The target was stage 0 sporulation protein A from Blautia, possibly represented here by a single domain. The site was a largely helical surface beside its N-terminus, mixing nonpolar patches with charged side chains. The binder was an antibody Fv with a heavy chain (HC) and a light chain (LC).

Target sequence: MNTVLLMRKFGITTRYQGYFFLPEAIDLAIKQYGNCMKITKDIYPVISRRYGISTKRIERNIRTVIEKAWENNQALMEEIAGEELTTSPSNGQFIDIVTYWLMEKGGDAYLEESIKDQ

Starting Fv: VH: EVQLQQSGAELVRPGASVKLSCTASGFTFTSYYMHWVKQRPEQGLEWIGRINPRNGRTRYAPKFQDKATITADTSSNTAYLQLSSLTSEDTAVYYCTRASIAFTGTFDYWGQGTTLTVSS VL: DIQMTQTTSSLSASLGDRVTISCRASQDIYANVNWYQQKPDGTVKLLIYYAKTLESGVPSRFSGSGSGTDYSLTISNLEQEDIATYFCQQYDSYPYTFGGGTKVEIK

Backbone model:
């Protein structure tokens, strides 16, 4: 729910394959939190194997979602980053920002408090 | 290897309370939410609630709000489910399960289950 | 609460058959659906998360599909070890809810 809810708060829908890939990327980063991690070595290949899609297409689909998220809600992206941003973050920057926010800045509690009872 | 080891079967009287335990190993306990799920015979699965072990914050399904209390002890990597004012409706198998904080509703590993029987 | 409905409670199939198990949500859940296998001994295992993503270590004969309110789990080549009850579960909104389960048996 947490990172999936975050995608929806950025106005990202299931129409984008990156809707499925970006939460996976963040989950991998969380599981390796505190370790030196490279997106091209430790994230893209894992997602590529799961979905049977090249690492170049994984990168592009994630990039597209992050750019759309920037376009839709720059204010939320800056709130998560804890600073003003002049351009859309790179894939690696976005994943690092969100992972840090979830792990160190109470981002998980923020998302949990946003989940509505049905 | 990941393990969620649950406490043994319980036979208790109506009106009593019980505290079930779930001990985790093989993963970073504070990177996961711990959940409890109820299964009655011939009934489906019911989500009870969860705890964030990092800060102790809980959330419950409305029907369990006044029945269940979930706690965690990070020094022992153990989550607990306390059930109060037991009735025959509480007779069930209770599972602990975990979810990454990235996918807080996806239960990627389950304990073996604990059978609770409430009998007069 | 989001109601998850598995209209088929039990099905029988032959070894090697393609088996499809359906699950319907009472509202759009945006692919926030998981599939679990419960063996007769009570062991529960995640098969599919996020509607279609195969959990690590799960055989490729399992696949998930669907969108909106309608989702399914497919076993492309039924094996003896696949005798189990299969549950869908939504995680779009609290409380998290499960389907009633579909028991798969061998003819």
């Amino acid at each position: 729910m947490n990172t999936v809810l975050l995608m929806r708060k950025f106005g990202i829908t299931t129409r984008y394959q990156g809707y499925f890939f970006l939460p996976e990327a963040i989950d991998l980063a969380i599981k390796q939190y505190g370790n030196c991690m490279k997106i091209t070595k430790d994230i893209y290949p894992v997602i590529s194997r799961r979905y049977g899609i090249s690492t170049k297409r994984i990168e592009r689909n994630i990039r597209t979602v992050i750019e759309k998220a920037w376009e839709n809600n720059q204010a939320l992206m800056e709130e998560i980053a804890g600073e003003e941003l002049t351009t859309s973050p790179s894939n690696g920057q976005f994943i690092d920002i969100v992972t840090y926010w979830l792990m160190e800045k109470g981002g998980d509690a923020y998302l949990e408090e946003s989940i509505k009872d049905q | 290897e990941v393990q969620l080891q649950q406490s043994g079967a319980e036979l208790v009287r109506p009106g009593a309370s019980v505290k079930l335990s779930c001990t985790a190993s093989g993963f970073t306990f504070t990177s996961y939410y711990m959940h409890w799920v109820k299964q009655r015979p011939e009934q489906g699965l019911e989500w009870i609630g969860r705890i964030n072990p990092r800060n102790g914050r809980t959330r419950y399904a409305p029907k369990f709000q006044d029945k269940a209390t979930i706690t965690a002890d990070t020094s022992s990597n153990t989550a607990y489910l306390q059930l109060s004012s037991l009735t025959s409706e509480d007779t069930a198998v209770y599972y602990c399960t975990r979810a990454s904080i990235a996918f807080t509703g996806t239960f990627d590993y389950w304990g073996q289950g604990t059978t609770l029987t409430v009998s007069s | 609460d989001i109601q998850m409905t598995q209209t088929t409670s039990s099905l029988s199939a032959s070894l090697g058959d393609r088996v499809t198990i359906s699950c319907r949500a009472s509202q759009d859940i945006y692919a926030n659906v998981n599939w679990y296998q419960q063996k007769p001994d009570g062991t529960v295992k995640l098969l599919i998360y996020y509607a279609k993503t195969l959990e690590s270590g799960v055989p490729s004969r399992f696949s998930g599909s669907g969108s909106g309110t309608d989702y399914s789990l497919t076993i492309s080549n039924l094996e003896q070890e696949d005798i189990a009850t299969y549950f869908c579960q939504q995680y779009d909104s609290y409380p998290y809810t499960f389907g009633g389960g579909t028991k798969v048996e061998i003819k």

Numbering runs sequentially along each chain, and residues without an HC or LC label belong to the target. All structures and binding changes were computed by a predictive model, and none was measured. Each round was compared with the parent, the best design up to that point.

Initially, HC CDR3 lay against Asn2, Thr3 and the helix spanning Pro23 to Ile30. HC CDR2 faced Met103, Asp108 and Glu112, while the LC met Arg8, Tyr19 and Phe20.

## Round 1: HC I101V

The binder with HC I101V was predicted to bind far less avidly than the parent. HC Ile101 had rested against Ile30, Leu102 and Met103, with its backbone hydrogen-bonded to Asn2. Valine is one carbon smaller, but the variant could not be placed reliably, so the cause remained unclear.

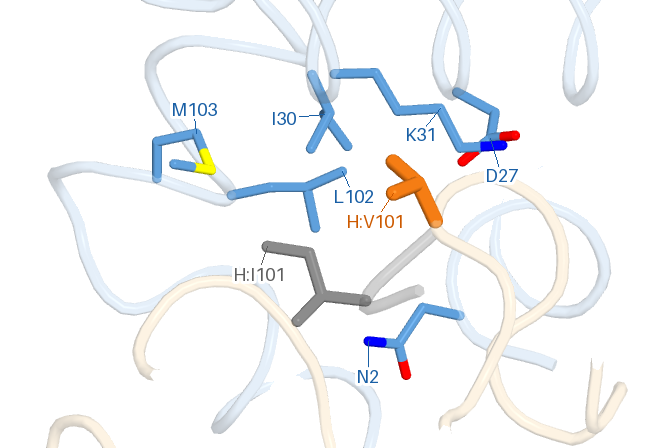
HC I101V overlaid on the parent's pose near Ile30, Leu102 and Met103, with the old side chain gray, the new one orange and target residues blue. Only one of the repeated predictions is pictured each time, with dashes for its possible hydrogen bonds; the text follows the consensus of the predictions, so the two can differ.

## Round 2: HC G105R + LC Y30K

With HC G105R + LC Y30K, the parent was expected to remain much the better binder. HC Gly105 had grazed Met1, and LC Tyr30 had leaned on Arg8. No dependable complex emerged. Crowding by the arginine or repulsion between the lysine and Arg8 might have contributed.

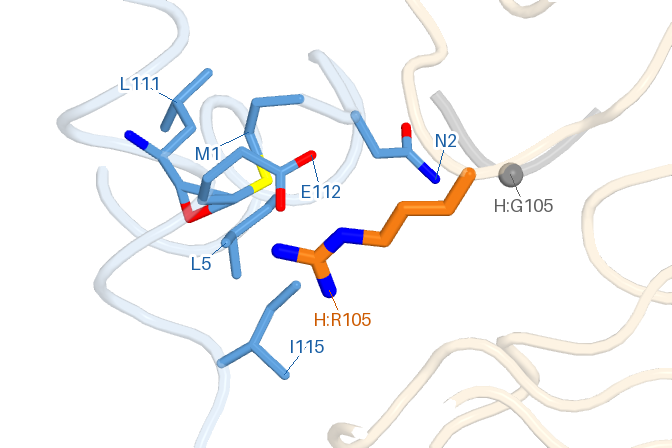
HC G105R near Met1, Asn2 and Glu112.

## Round 3: HC R50A

HC R50A was predicted to be neutral for binding and was not retained. Alanine lost the salt bridge to Glu112 and made no steady contact, suggesting that this ion pair was dispensable.

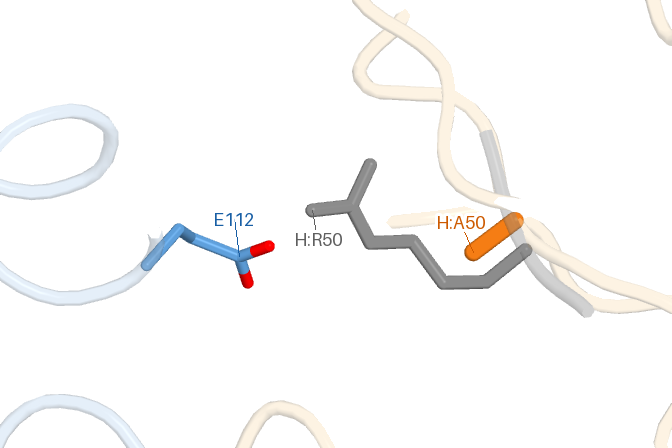
HC R50A with Glu112.

## Round 4: HC S31N + HC Y32F

In a word, the prediction for HC S31N + HC Y32F was better, and the variant became the parent. HC Ser31 had only brushed Met103, whereas asparagine lay against it and hydrogen-bonded to the backbone of Ile30, Lys31 and Tyr33. HC Phe32 sat more closely on Lys31 than the tyrosine had. The longer amide plausibly helped by reaching exposed backbone, although neither substitution was tested alone.

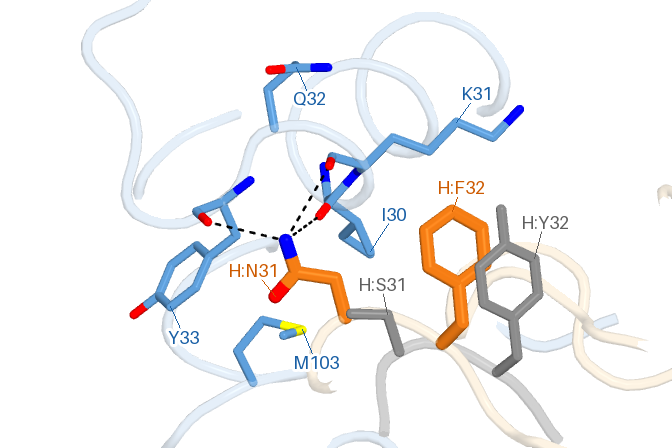
HC S31N + HC Y32F beside Ile30, Lys31, Tyr33 and Met103.

## Round 5: HC I101V + HC T104S

The binder with HC I101V + HC T104S was expected to bind more avidly and replaced the parent. Valine kept the backbone bond to Asn2 and touched Ile30 as well as Met103, while serine made lighter contact with Asn2 than threonine had. The contrast with round 1 suggested that the effect of valine depended on the surrounding sequence.

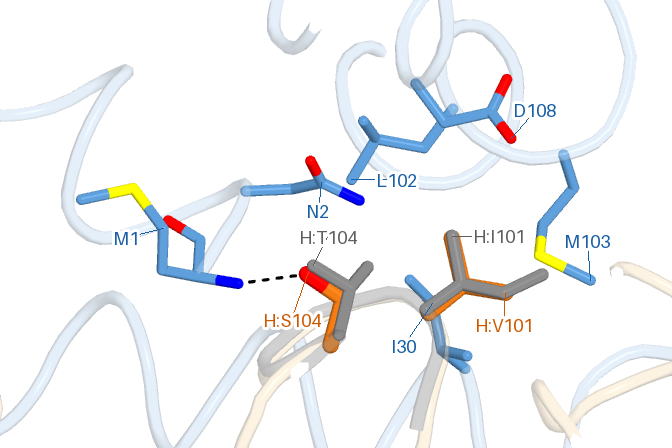
HC I101V + HC T104S near Asn2, Ile30 and Met103.

## Round 6: HC F103Y + LC Y50L

HC F103Y + LC Y50L was predicted to match the parent, which was kept. HC Tyr103 stayed on Pro23 and Asp27, exchanging Glu24 for Val4. LC Leu50 retained Val4 and Phe20 but lost the contact and backbone hydrogen bond with Tyr19. Preserved nonpolar packing may have sufficed.

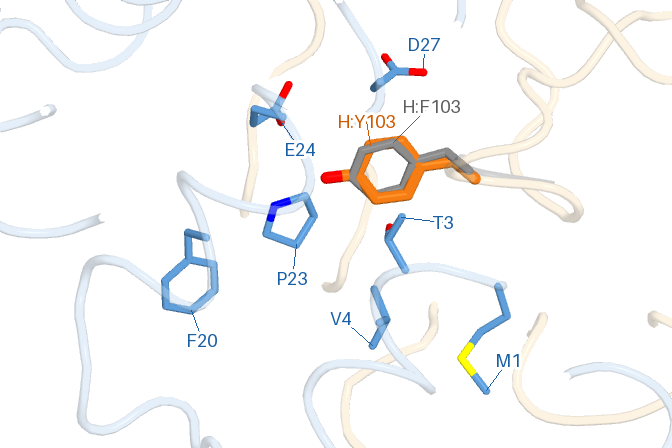
HC F103Y among Val4, Pro23, Glu24 and Asp27.

## Round 7: HC N52H + LC Y30R

HC N52H + LC Y30R was predicted to be strongly destabilizing for binding. HC Asn52 had hydrogen-bonded to Asp108, and LC Tyr30 had lain against Arg8. The variant had no reliable placement, and as in round 2, a cation facing Arg8 was one possible cause.

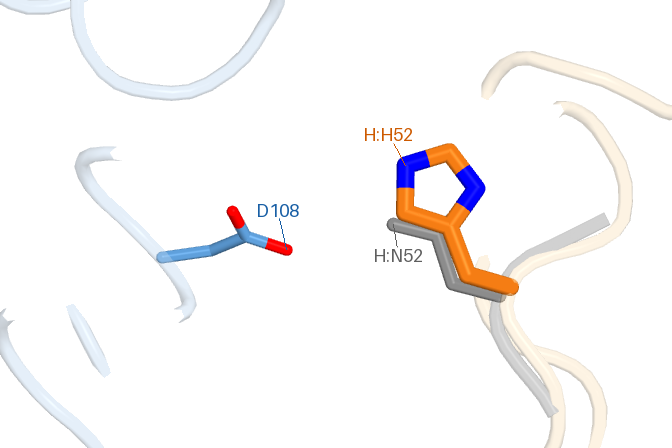
HC N52H overlaid on the parent's pose beside Asp108.

## Round 8: HC N52D + HC V101T + LC D92S

The prediction for HC N52D + HC V101T + LC D92S was far worse. Its pose was unresolved, but judging from the parent, the substitutions would set a carboxylate against Asp108, bring a hydroxyl to Ile30 and Met103, and remove a salt bridge to Arg8. Any could have been costly.

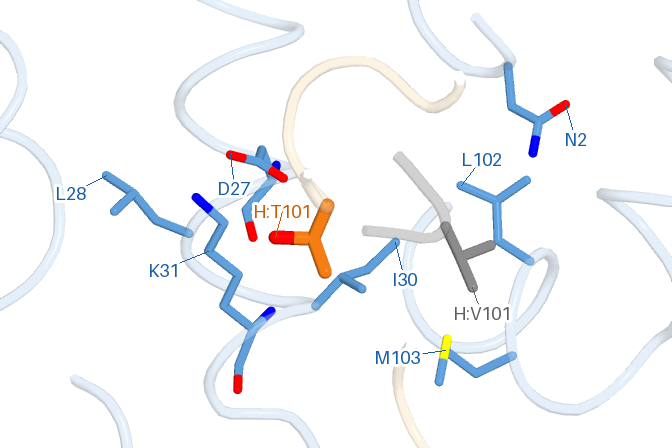
HC V101T overlaid on the parent's pose near Ile30, Leu102 and Met103.

## Round 9: LC Y30F

The binder with LC Y30F was expected to bind about as avidly as the parent and was set aside. Phenylalanine lay against Arg8 just as tyrosine had, implying that the hydroxyl added little.

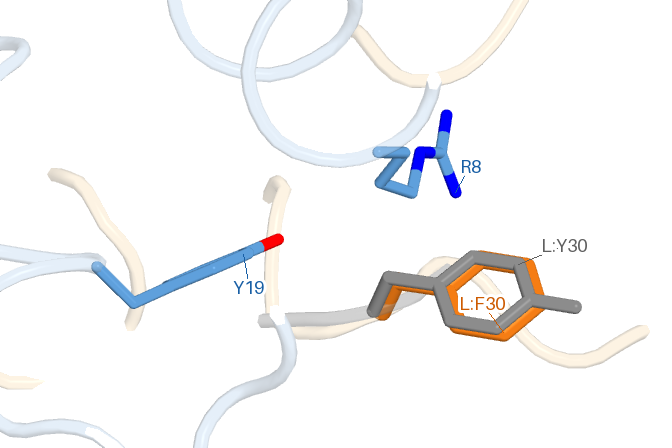
LC Y30F with Arg8 and Tyr19.

## Round 10: HC N52Y + HC V101S

Against HC N52Y + HC V101S, the parent was predicted to be the better binder by far. No trustworthy pose was obtained. Tyrosine replaced the hydrogen-bonding partner of Asp108, and serine was probably too small and polar for Ile30 and Met103, but their effects could not be separated.

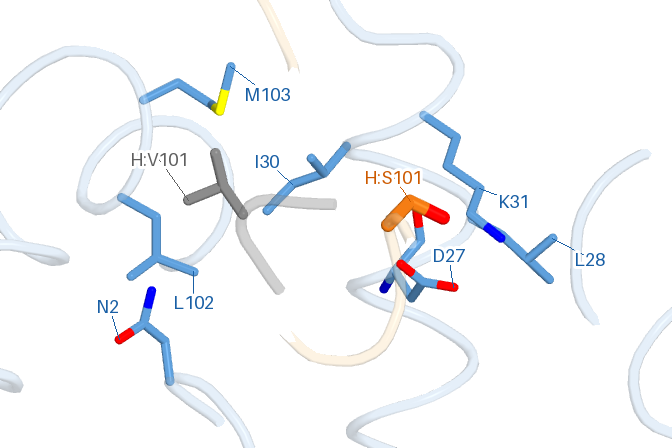
HC V101S overlaid on the parent's pose near Ile30, Leu102 and Met103.

## Round 11: HC F103Y

Alone, HC F103Y was computed to be neutral for binding and was not adopted. The ring kept its contacts with Pro23, Glu24 and Asp27 and added a hydrogen bond to Glu24, which perhaps only replaced bonds to water.

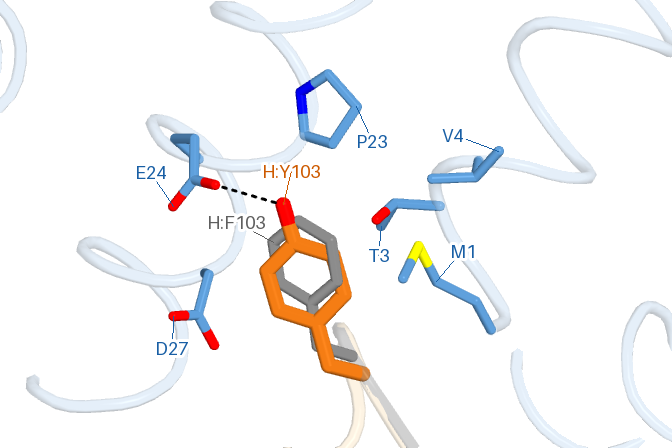
HC F103Y against Pro23, Glu24 and Asp27.

## Round 12: HC F32Y

The prediction for HC F32Y was better, and this reversion was carried forward. Both rings rested on Lys31, so the local contact did not explain the gain. Elsewhere, HC Ser104 bonded to the Asn2 backbone, LC Tyr30 bonded to Tyr19 and LC Ala31 met Phe20, hinting at a subtle resettling of the Fv.

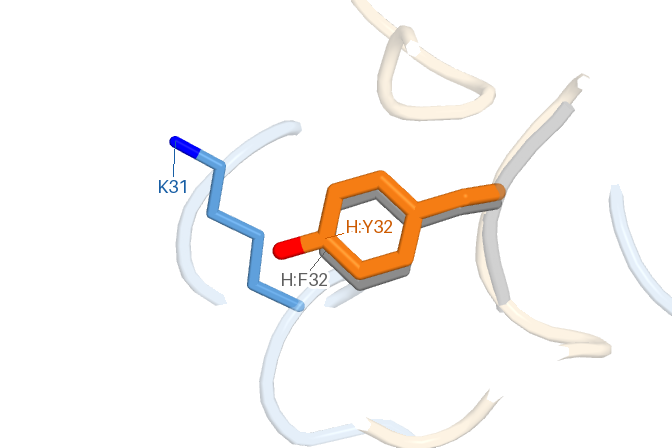
HC F32Y beside Lys31.

## Round 13: HC N31K + HC F103Y

The binder with HC N31K + HC F103Y was predicted to bind far less avidly. Lysine traded the Ile30 hydrogen bond and Met103 contact for interactions with Lys31 and Tyr33, while HC Tyr103 bonded to Glu24. The pose shifted, separating HC Val101 from Met103 and HC Arg54 from Glu104. Since HC F103Y had been neutral in an earlier parent, the lysine was the likelier cause.

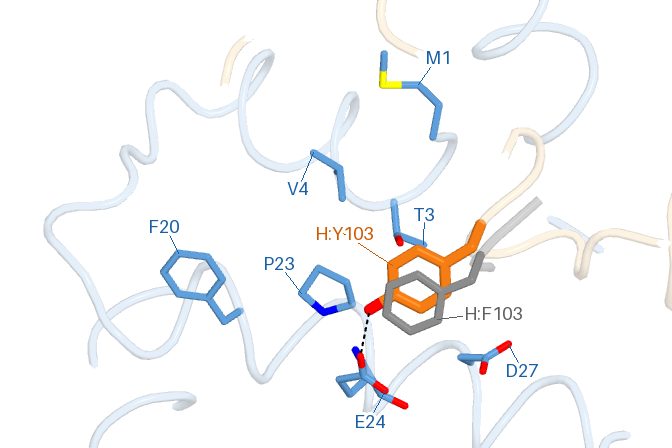
HC F103Y near Pro23, Glu24 and Asp27.

## Round 14: HC N31T + HC F103Q + LC Y49K

With HC N31T + HC F103Q + LC Y49K, the parent was expected to remain the better binder. Threonine only skimmed Ile30 and Met103, and glutamine kept Asp27 but left Pro23 and Glu24. Lysine gave up hydrogen bonds to Glu24 and Arg50 and brought a like charge near the latter. The penalty may have been shared.

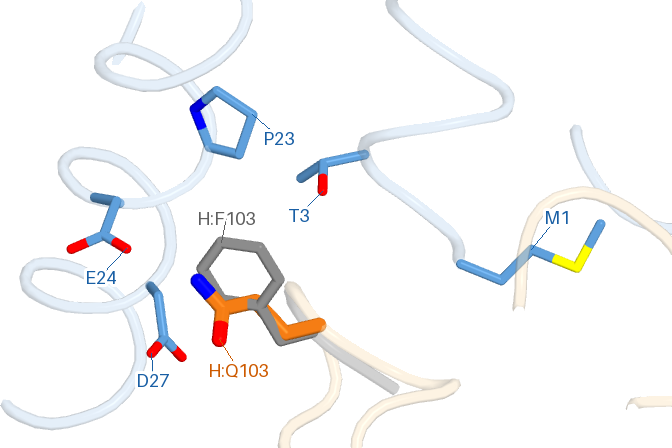
HC F103Q near Pro23, Glu24 and Asp27.

## Round 15: HC N31V + HC A102W + LC D92F

HC N31V + HC A102W + LC D92F was predicted to destabilize binding severely. Valine lost the hydrogen bond to Ile30, and phenylalanine replaced the Arg8 salt bridge with packing against Val4 and Arg8. Tryptophan reached well beyond the alanine, to Leu6, Met7 and Leu102, but HC Val101 left Met103. The added bulk may have disturbed the loop's fit.

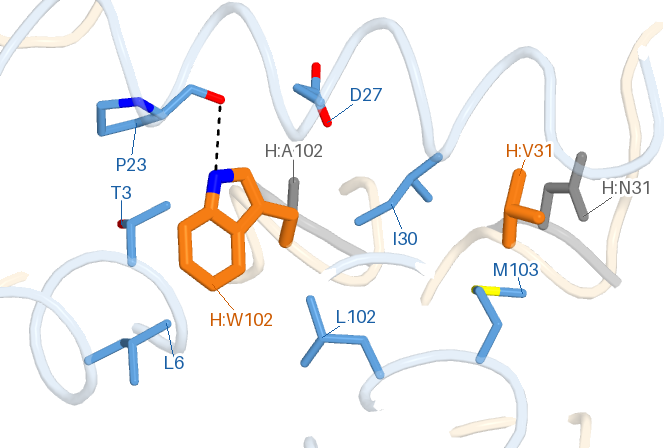
HC A102W + HC N31V among Thr3, Leu6, Ile30 and Met103.

## Round 16: HC R50F + LC Y94M

The prediction for HC R50F + LC Y94M was far worse, and no credible complex was found. HC Arg50 had formed a salt bridge with Glu112, while LC Tyr94 had hydrogen-bonded to it and touched Met1. Round 3 had tolerated losing the arginine, but replacing both polar partners with nonpolar groups may have left the carboxylate unsatisfied.

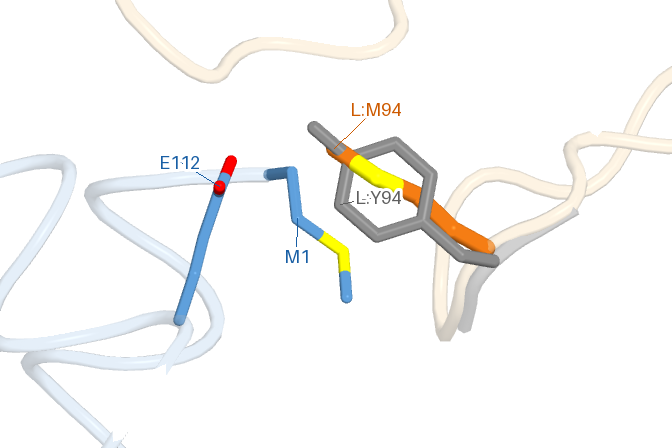
LC Y94M overlaid on the parent's pose with Met1 and Glu112.

## Round 17: HC N52F + LC A31F + LC Y49R

The binder with HC N52F + LC A31F + LC Y49R was expected to bind more avidly and became the parent. HC Phe52 exchanged the Asp108 hydrogen bond for packing against Met103, and HC Arg57 gained a salt bridge to Asp108. LC Phe31 covered Thr14 as well as Phe20. LC Arg49 replaced the tyrosine's hydrogen bonds with a salt bridge to Glu24, despite lying near Lys31 and Arg50. No single substitution could be credited, but HC Asn52 was evidently replaceable.

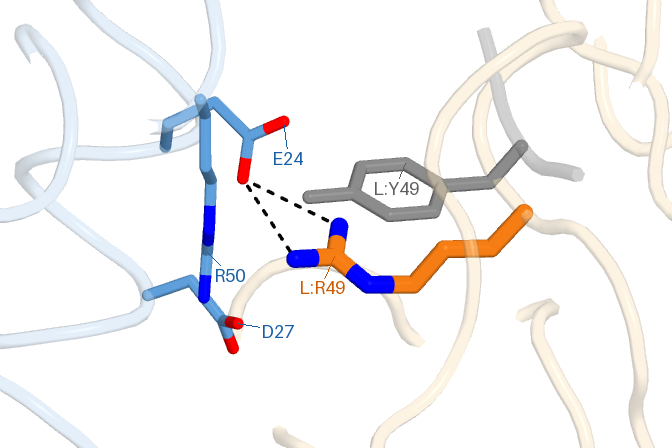
LC Y49R near Glu24, Asp27 and Arg50.

## The resulting design

The round 17 variant was the best overall, with a confidently modelled interface and far better predicted binding than the start. It carried HC S31N + HC N52F + HC I101V + HC T104S + LC A31F + LC Y49R.

Final Fv: VH: EVQLQQSGAELVRPGASVKLSCTASGFTFTNYYMHWVKQRPEQGLEWIGRIFPRNGRTRYAPKFQDKATITADTSSNTAYLQLSSLTSEDTAVYYCTRASVAFSGTFDYWGQGTTLTVSS VL: DIQMTQTTSSLSASLGDRVTISCRASQDIYFNVNWYQQKPDGTVKLLIRYAKTLESGVPSRFSGSGSGTDYSLTISNLEQEDIATYFCQQYDSYPYTFGGGTKVEIK

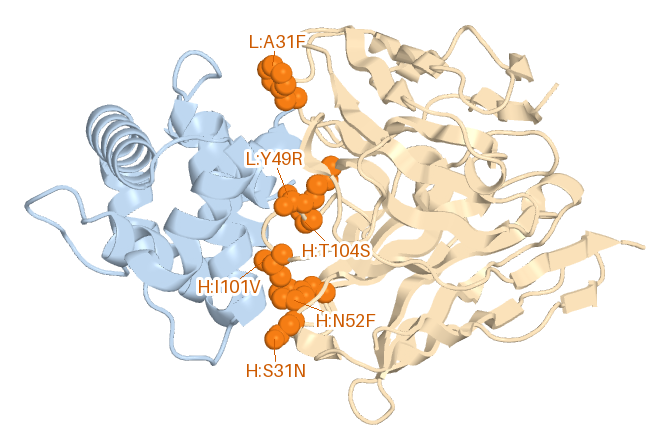
The final complex, with the target pale blue, the binder pale orange and side chains differing from the start as orange spheres.

The predictions favored a compact HC CDR3 at the center of the interface, bonded through its backbone to Asn2 and Thr3. It presented an aliphatic residue at HC 101 to Ile30, Leu102 and Met103, alanine at HC 102, and either phenylalanine or tyrosine at HC 103 over Pro23 to Asp27. Around this core, they favored HC Asn31 and HC Tyr32, with aromatic rings at HC 52, LC 30 and LC 31 covering Met103, Thr14 and Phe20. The best design also paired arginines with Glu24, Glu104, Asp108 and Glu112, and LC Asp92 with Arg8.

They disfavored variants with a cation at LC 30, a polar residue at HC 101, tryptophan at HC 102, replacements for HC Asn31 or LC Asp92, or nonpolar residues at both HC 50 and LC 94. These substitutions were all tested in combination, so each warning remained provisional.